The surface this binder covers on a response regulator from Telmatobacter sp. DSM 110680 is a largely hydrophobic helix face, together with a neighbouring proline-containing loop and the start of another helix. Polar side chains, including a glutamate, line its edge.

Target sequence: METKRPKVLVIDDEPTHADTLAMVLNISGFEAIAAHSATHGVDLAMQTAFDYLVTDVVMNGMNGIDAAIAIHRLLPNCRILLISGNNDTSPLLDAAIAQGHAFDILAKPVHPTVLLSYLRAPAGTIPE

Starting 75-residue minibinder: DDDDDERRRRRREERRMKRIRRFKKFIKYLIEFLPEVIRDNGGKSKDAIKLLEAIIKLIFEFFDEKDKFKKAISQ

A model of the two together, with the target as the first chain:
């Protein structure tokens, strides 16, 4: 298409938090859509090619790492950023690494400037 | 047993306080972002108003969960 706004999927099961982060991104030159569950996020990724995924890790039902794995399979070029609080994600992340997945992580609470700096950075900072 | 109950109550209160501190920090971060939104749009921005409305909604939802009974009774 002719628009150059990168598409971002935001997944967080706290709806107003998801909506607020999506608003920050939409204000800032992205095309962001909020999903209020991992399942809804995966469904959206089946319908739309997103350039970025920003997902909370610990959520009710499907966790964000399982969602990230599913979305990576659907959208191999989608750049994935996990949002994690404290050390509550270490066992989930260890399991993903054991399966051969490596994801970037940003600490909660999310600062909009830090999020935007990450998304605007060139993909040259590629994990192996 | 009374010491165990007190420890459990203390841990619950610590978790509650941590959630409050994290929420306050998130709100602080959103407020700190407002000048960047305003600067990008020449000092006046519908986008800054939208972000402020979102911050207000977050705050009301947080306090509404804690004070909904008080609000209902006062009407």
């Amino acid at each position: 298409m002719e628009t150059k706004r990168p598409k971002v999927l935001v997944i967080d099961d706290e709806p107003t938090h998801a909506d607020t982060l999506a608003m920050v991104l939409n204000i800032s030159g992205f095309e962001a859509i909020a999903a209020h569950s991992a399942t809804h996020g995966v469904d959206l990724a089946m319908q739309t090619a997103f350039d970025y995924l920003v997902t909370d890790v610990v959520m009710n039902g499907m966790n964000g790492i399982d969602a990230a794995i599913a979305i990576h399979r659907l959208l191999p070029n989608c750049r994935i950023l996990l949002i994690s609080g404290n050390n509550d994600t270490s066992p989930l992340l260890d399991a993903a690494i054991a399966q051969g997945h490596a994801f970037d992580i940003l600490a909660k609470p999310v600062h909009p400037t830090v999020l935007l700096s990450y998304l605007r950075a060139p993909a040259g900072t590629i994990p192996e | 047993d009374d010491d165990d109950d007190e420890r459990r109550r203390r841990r619950r209160e610590e978790r509650r306080m941590k959630r409050i501190r994290r929420f306050k920090k998130f709100i602080k971060y959103l407020i700190e972002f407002l000048p960047e939104v305003i600067r990008d749009n020449g000092g006046k921005s519908k986008d800054a108003i939208k972000l402020l409305e979102a911050i207000i909604k977050l705050i009301f939802e947080f306090f509404d969960e804690k004070d909904k009974f008080k609000k209902a009774i006062s009407q």

The binder's first helix lays F26, Y29, L30 and F33 across the target's H17, T20, L21 and V24 and the stretch from P109 to P112. Its second helix runs along the target's helix face from T16 to I27. All structures and binding outcomes here come from computational prediction, with nothing measured in the lab. Each variant is made from, and compared with, the working design, meaning the best one so far.

## Variant 1: R22P/L30W/E32S/L58K

Predicted binding is sharply reduced by R22P/L30W/E32S/L58K. In the starting binder, R22 rests on target P109, L30 on T20, and L58 on T16, H17 and T20, while E32 hydrogen-bonds to target H111. The variant cannot be placed reliably, so its contacts are unknown. A proline within a helix, a bulky tryptophan and a charge at a packing position are all plausible culprits.

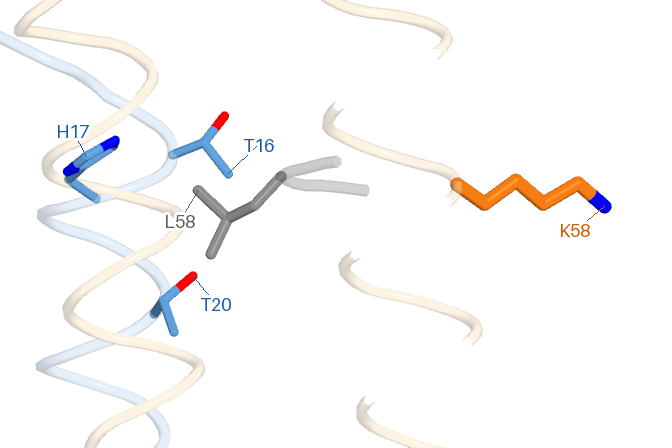
L58K overlaid on the earlier design's pose, with the old side chain gray, the new one orange and target T16, H17 and T20 blue. The close-ups each come from a single predicted structure, whose polar contacts are dashed; only those that persist from model to model count as bonds in the text.

## Variant 2: L30F/L58Q

L30F/L58Q gives a large predicted loss. Both binder leucines normally meet target T20, one from each helix, and no dependable binding arrangement emerges without them. Phenylalanine may crowd the site, or glutamine may be too polar for it, but the effects cannot be separated.

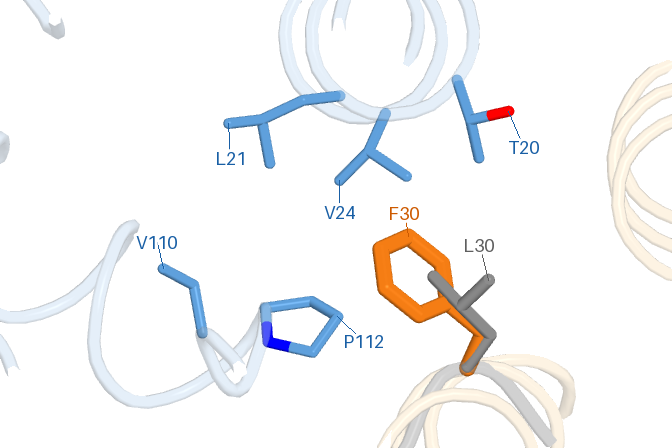
L30F beside target T20, L21, V24, V110 and P112.

## Variant 3: L30G

With L30G alone, predicted affinity decreases steeply, and the binder's position is again uncertain. Glycine removes the side chain that lay against target T20 and also favours helices poorly. Either effect could unsettle this part of the first helix.

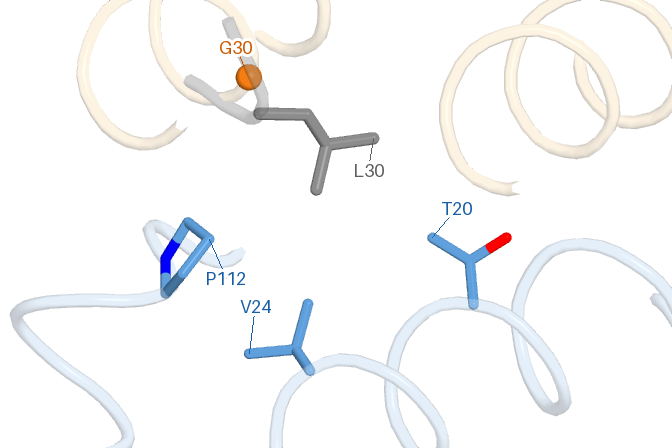
L30G superimposed on the earlier design's pose, near target T20, V24 and P112.

## Variant 4: K50N

The modelled interface improves with K50N. On the binder's second helix, lysine only grazed target M23, whereas asparagine settles against it. A shorter, uncharged side chain may be an easier neighbour for methionine. The gain comes even though binder E32 and E36 lose their hydrogen bonds to target H111 and T113, which suggests those bonds are dispensable. K50N enters the working design.

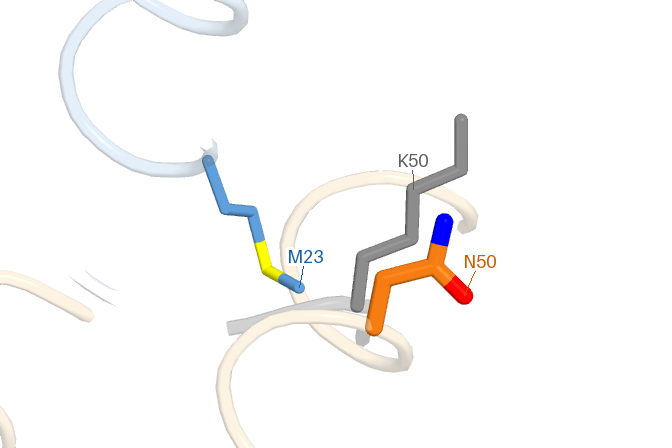
K50N next to target M23.

## Variant 5: K18E/K25Y/Y29R/K57R

K18E/K25Y/Y29R/K57R brings a large predicted loss. Beforehand, binder K25 and Y29 share target P109, with Y29 also covering V110 and H111. Binder K57 lies on target T16, and K18 just reaches target N87. The variant yields no trustworthy pose, so contacts cannot say which change is responsible.

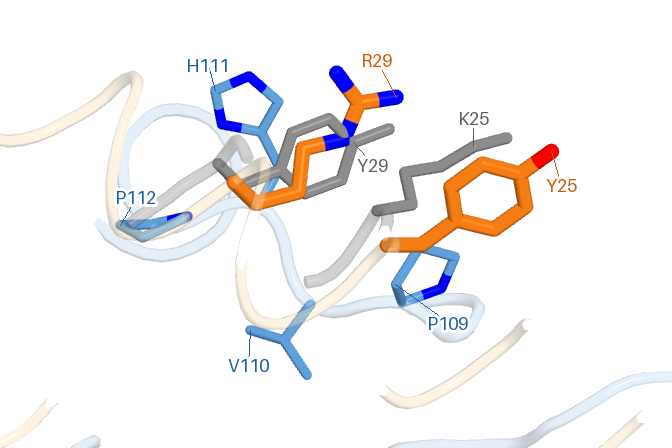
Y29R and K25Y with target P109, V110, H111 and P112.

## Variant 6: Y29R

Y29R by itself greatly reduces predicted binding. The arginine stays against target H111 and hydrogen-bonds to the backbone of P109, but gives up the tyrosine's packing on P109 and V110. Elsewhere, binder E36 regains its bond to target T113, and N50 slips off target M23. The new hydrogen bonds apparently do not replace a broad ring lying on the loop. This change could be enough to account for variant 5.

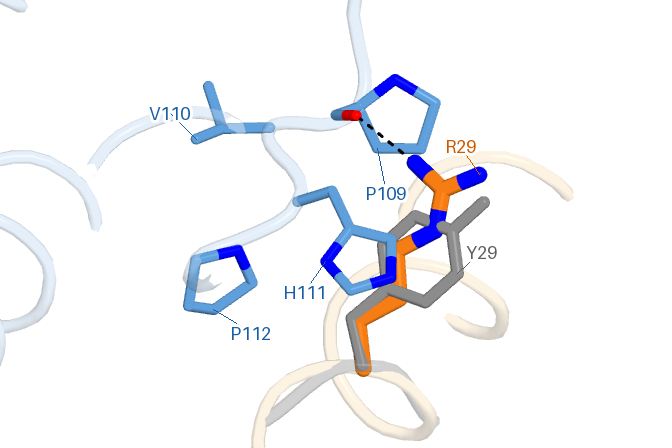
Y29R against the target stretch from P109 to P112.

## Variant 7: E32A/E36D/N41R/K57H

The modelled interface deteriorates badly under E32A/E36D/N41R/K57H. Binder E32, E36 and N41 had only glancing contact with target H111, T113 and I27 respectively, while K57 leaned on target T16. With no reliable placement for the variant, these modest contacts leave the size of the loss unexplained.

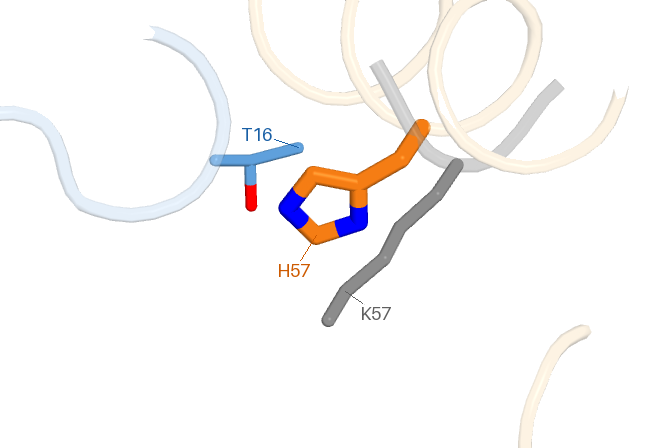
K57H laid onto the earlier design's pose, beside target T16.

## Variant 8: R22I/F26W

Predicted affinity increases with R22I/F26W. Binder I22 keeps the arginine's contact with target P109 and adds G85 and K108. Binder W26 retains target H17 and P109, trades V110 for T20, L21 and P112, and hydrogen-bonds to T20. Tryptophan offers a larger ring plus an NH donor, which plausibly suits a hydrophobic patch containing a threonine.

Nearby, binder R19 forms a salt bridge with target E14, Y29 reaches target P112, and E32 recovers its bond to H111. Binder L30 and A54 lose their packing on target T20, as does N50 on M23. Both changes are carried forward, and neither can be credited alone.

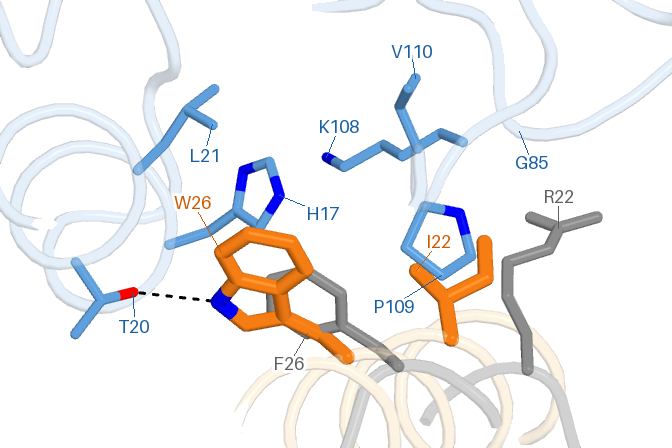
F26W and R22I among target H17, T20, L21, G85, K108, P109 and V110.

## Variant 9: R15Y

R15Y leaves predicted binding essentially unchanged. Neither side chain makes lasting contact with the target from this point on the first helix, so the added ring probably has nothing to rest on. The working design keeps R15.

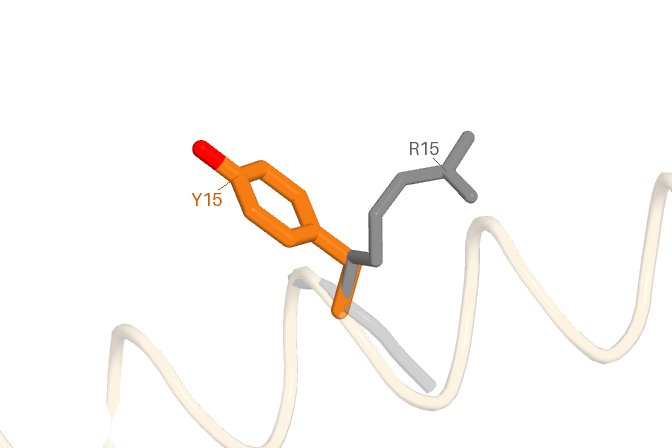
R15Y, with no target residue near enough to draw.

## Variant 10: Y29D

A large predicted loss follows Y29D. The tyrosine spanned target P109, V110, H111 and P112, and aspartate holds only H111. Binder W26 also loses its hydrogen bond to target T20. Binder L30 and N50 return to target T20 and M23, and E61 bonds to target T16, but these contacts seem too little to offset uncovering the loop.

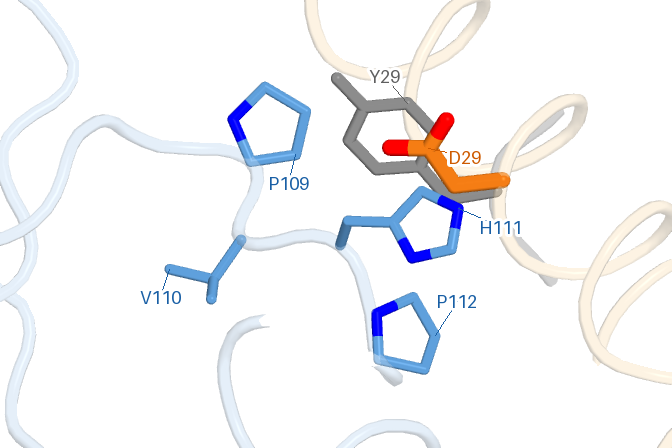
Y29D alongside target P109, V110, H111 and P112.

## Variant 11: Y29M

Predicted affinity decreases markedly with Y29M. Methionine touches target P109 and H111 but misses V110 and P112. Binder E61 gains packing on target T16, while E36 loses a hydrogen bond to T113. Hydrophobicity alone appears insufficient in this setting, where the tyrosine's flat shape may matter.

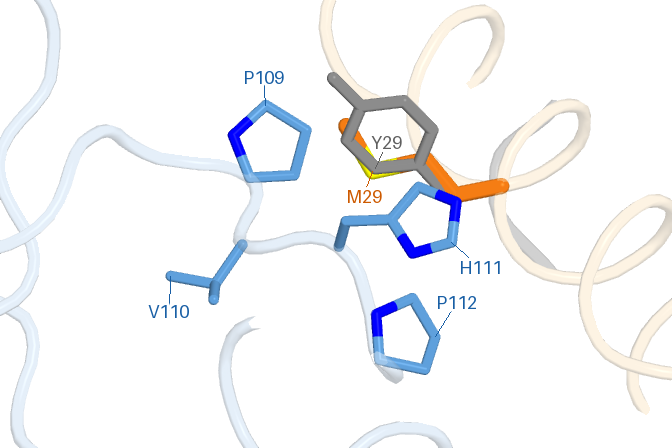
Y29M facing target P109 through P112.

## Variant 12: W26T/L30Q

W26T/L30Q makes the modelled interface deteriorate severely. The small threonine merely brushes target H17 and P109, giving up the tryptophan's extensive packing and its hydrogen bond. Binder Q30 sits more firmly on target T20 than the leucine did. Binder F23, N50 and A54 pick up target H17, M23 and T20 respectively, while Y29 loses P112. Removing the large ring is the likelier cause, though it is not tested separately.

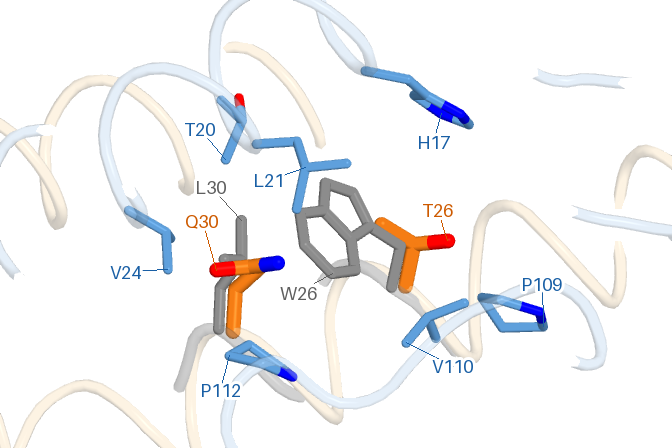
W26T and L30Q with target H17, T20, L21, V24, P109, V110 and P112.

## Variant 13: N41R

Predicted affinity holds about level with N41R. The asparagine had no consistent partner, and the arginine reaches the backbone of target I27 with a hydrogen bond. At the rim of the interface, competition from water may leave such a bond worth little. The change is not kept.

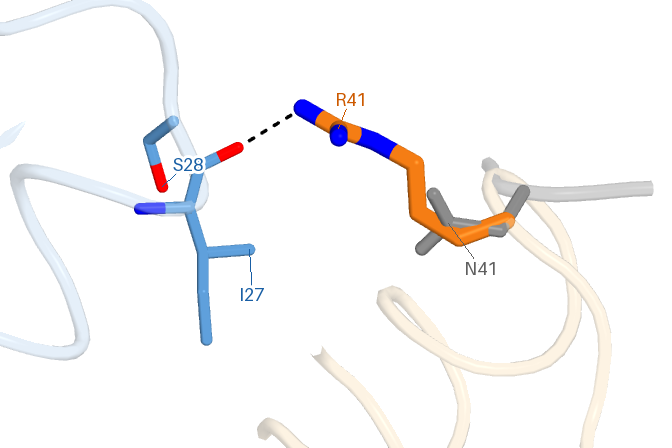
N41R near target I27 and S28.

## Variant 14: K18S/Y29L

K18S/Y29L strongly reduces predicted binding. Serine drops the lysine's faint contact with target G85 and N86, and leucine keeps target H111 and P112 but not P109 or V110. Binder I22 shifts from target K108 and P109 to H17, and W26 loses its bond to T20, although F23 and L30 gain packing on target T16 and T20. A poorer hold on the loop would fit the earlier replacements of Y29, but K18S may contribute.

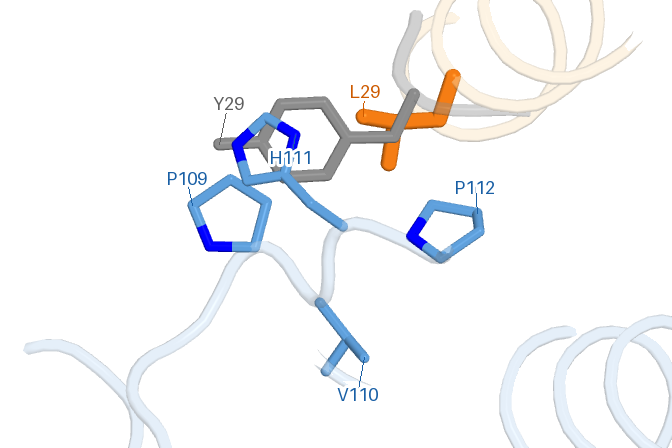
Y29L beside target P109, V110, H111 and P112.

## Variant 15: R19N/E32H

The result of R19N/E32H is a large predicted loss. It replaces both binder R19, which packed and formed a salt bridge with target E14, and E32, which hydrogen-bonded to target H111. No credible pose remains to inspect. Losing the charge pair is a reasonable suspect, but histidine might also fit poorly next to H111.

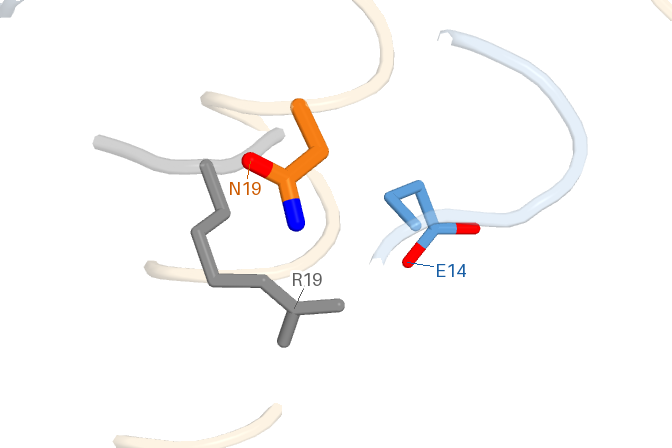
R19N with target E14.

## Variant 16: F23L/Y29D/A54N/E65K

F23L/Y29D/A54N/E65K produces a predicted gain and becomes the working design. On the second helix, N54 keeps the alanine's contact with target M23 and adds packing and a hydrogen bond to T20. Binder K65 forms a salt bridge with target E14, where the former glutamate had no stable contact. On the first helix, position 23 exchanges a light touch on target T16 for one on H17, and D29 again holds only H111.

Binder L30 and L58 gain packing on target T20 and H17. Against that, W26 loses target L21, P112 and its bond to T20, and binder E61 ends up near the like-charged target E14.

Since Y29D alone was very costly, the other changes presumably compensate for it or alter what position 29 needs. The new polar contacts from the second helix are the most plausible explanation, though no variant isolates them.

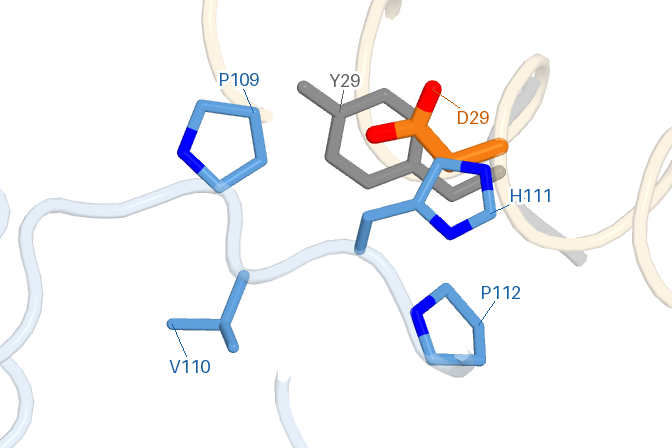
Y29D and target P109, V110, H111 and P112.

## The resulting design

The best design overall is variant 16, which carries R22I/F23L/F26W/Y29D/K50N/A54N/E65K. Its interface is confidently modelled, and its predicted binding is far better than that of the start.

Final sequence: DDDDDERRRRRREERRMKRIRILKKWIKDLIEFLPEVIRDNGGKSKDAINLLENIIKLIFEFFDKKDKFKKAISQ

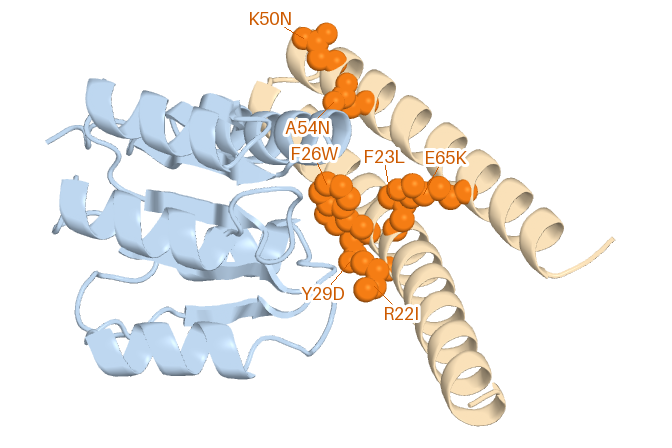
The whole final complex, with the target pale blue, the binder pale orange and side chains that differ from the start as orange spheres.

The predictions favour a hydrophobic first helix, with I22 against target G85, K108 and P109, and a large aromatic at 26 bridging target H17, T20 and P109. Leucine is the safest choice at binder positions 30 and 58, around target T20, since every variant replacing either fared much worse, although only L30G was tested alone. Binder F33 and V37 cover target V24, P112, L116 and I27, but were never varied.

At position 29, tyrosine is favoured over each single replacement tried, and aspartate succeeds only alongside other changes. Polar residues look most useful where they have a definite partner: asparagine at 50, asparagine at 54 by target T20, and a positive charge within reach of target E14. The predictions argue against glycine or proline in the contacting helix, against shrinking the ring at 26, and against uncovering the target's loop without compensation. The peripheral changes tried at 15 and 41 offer little predicted benefit.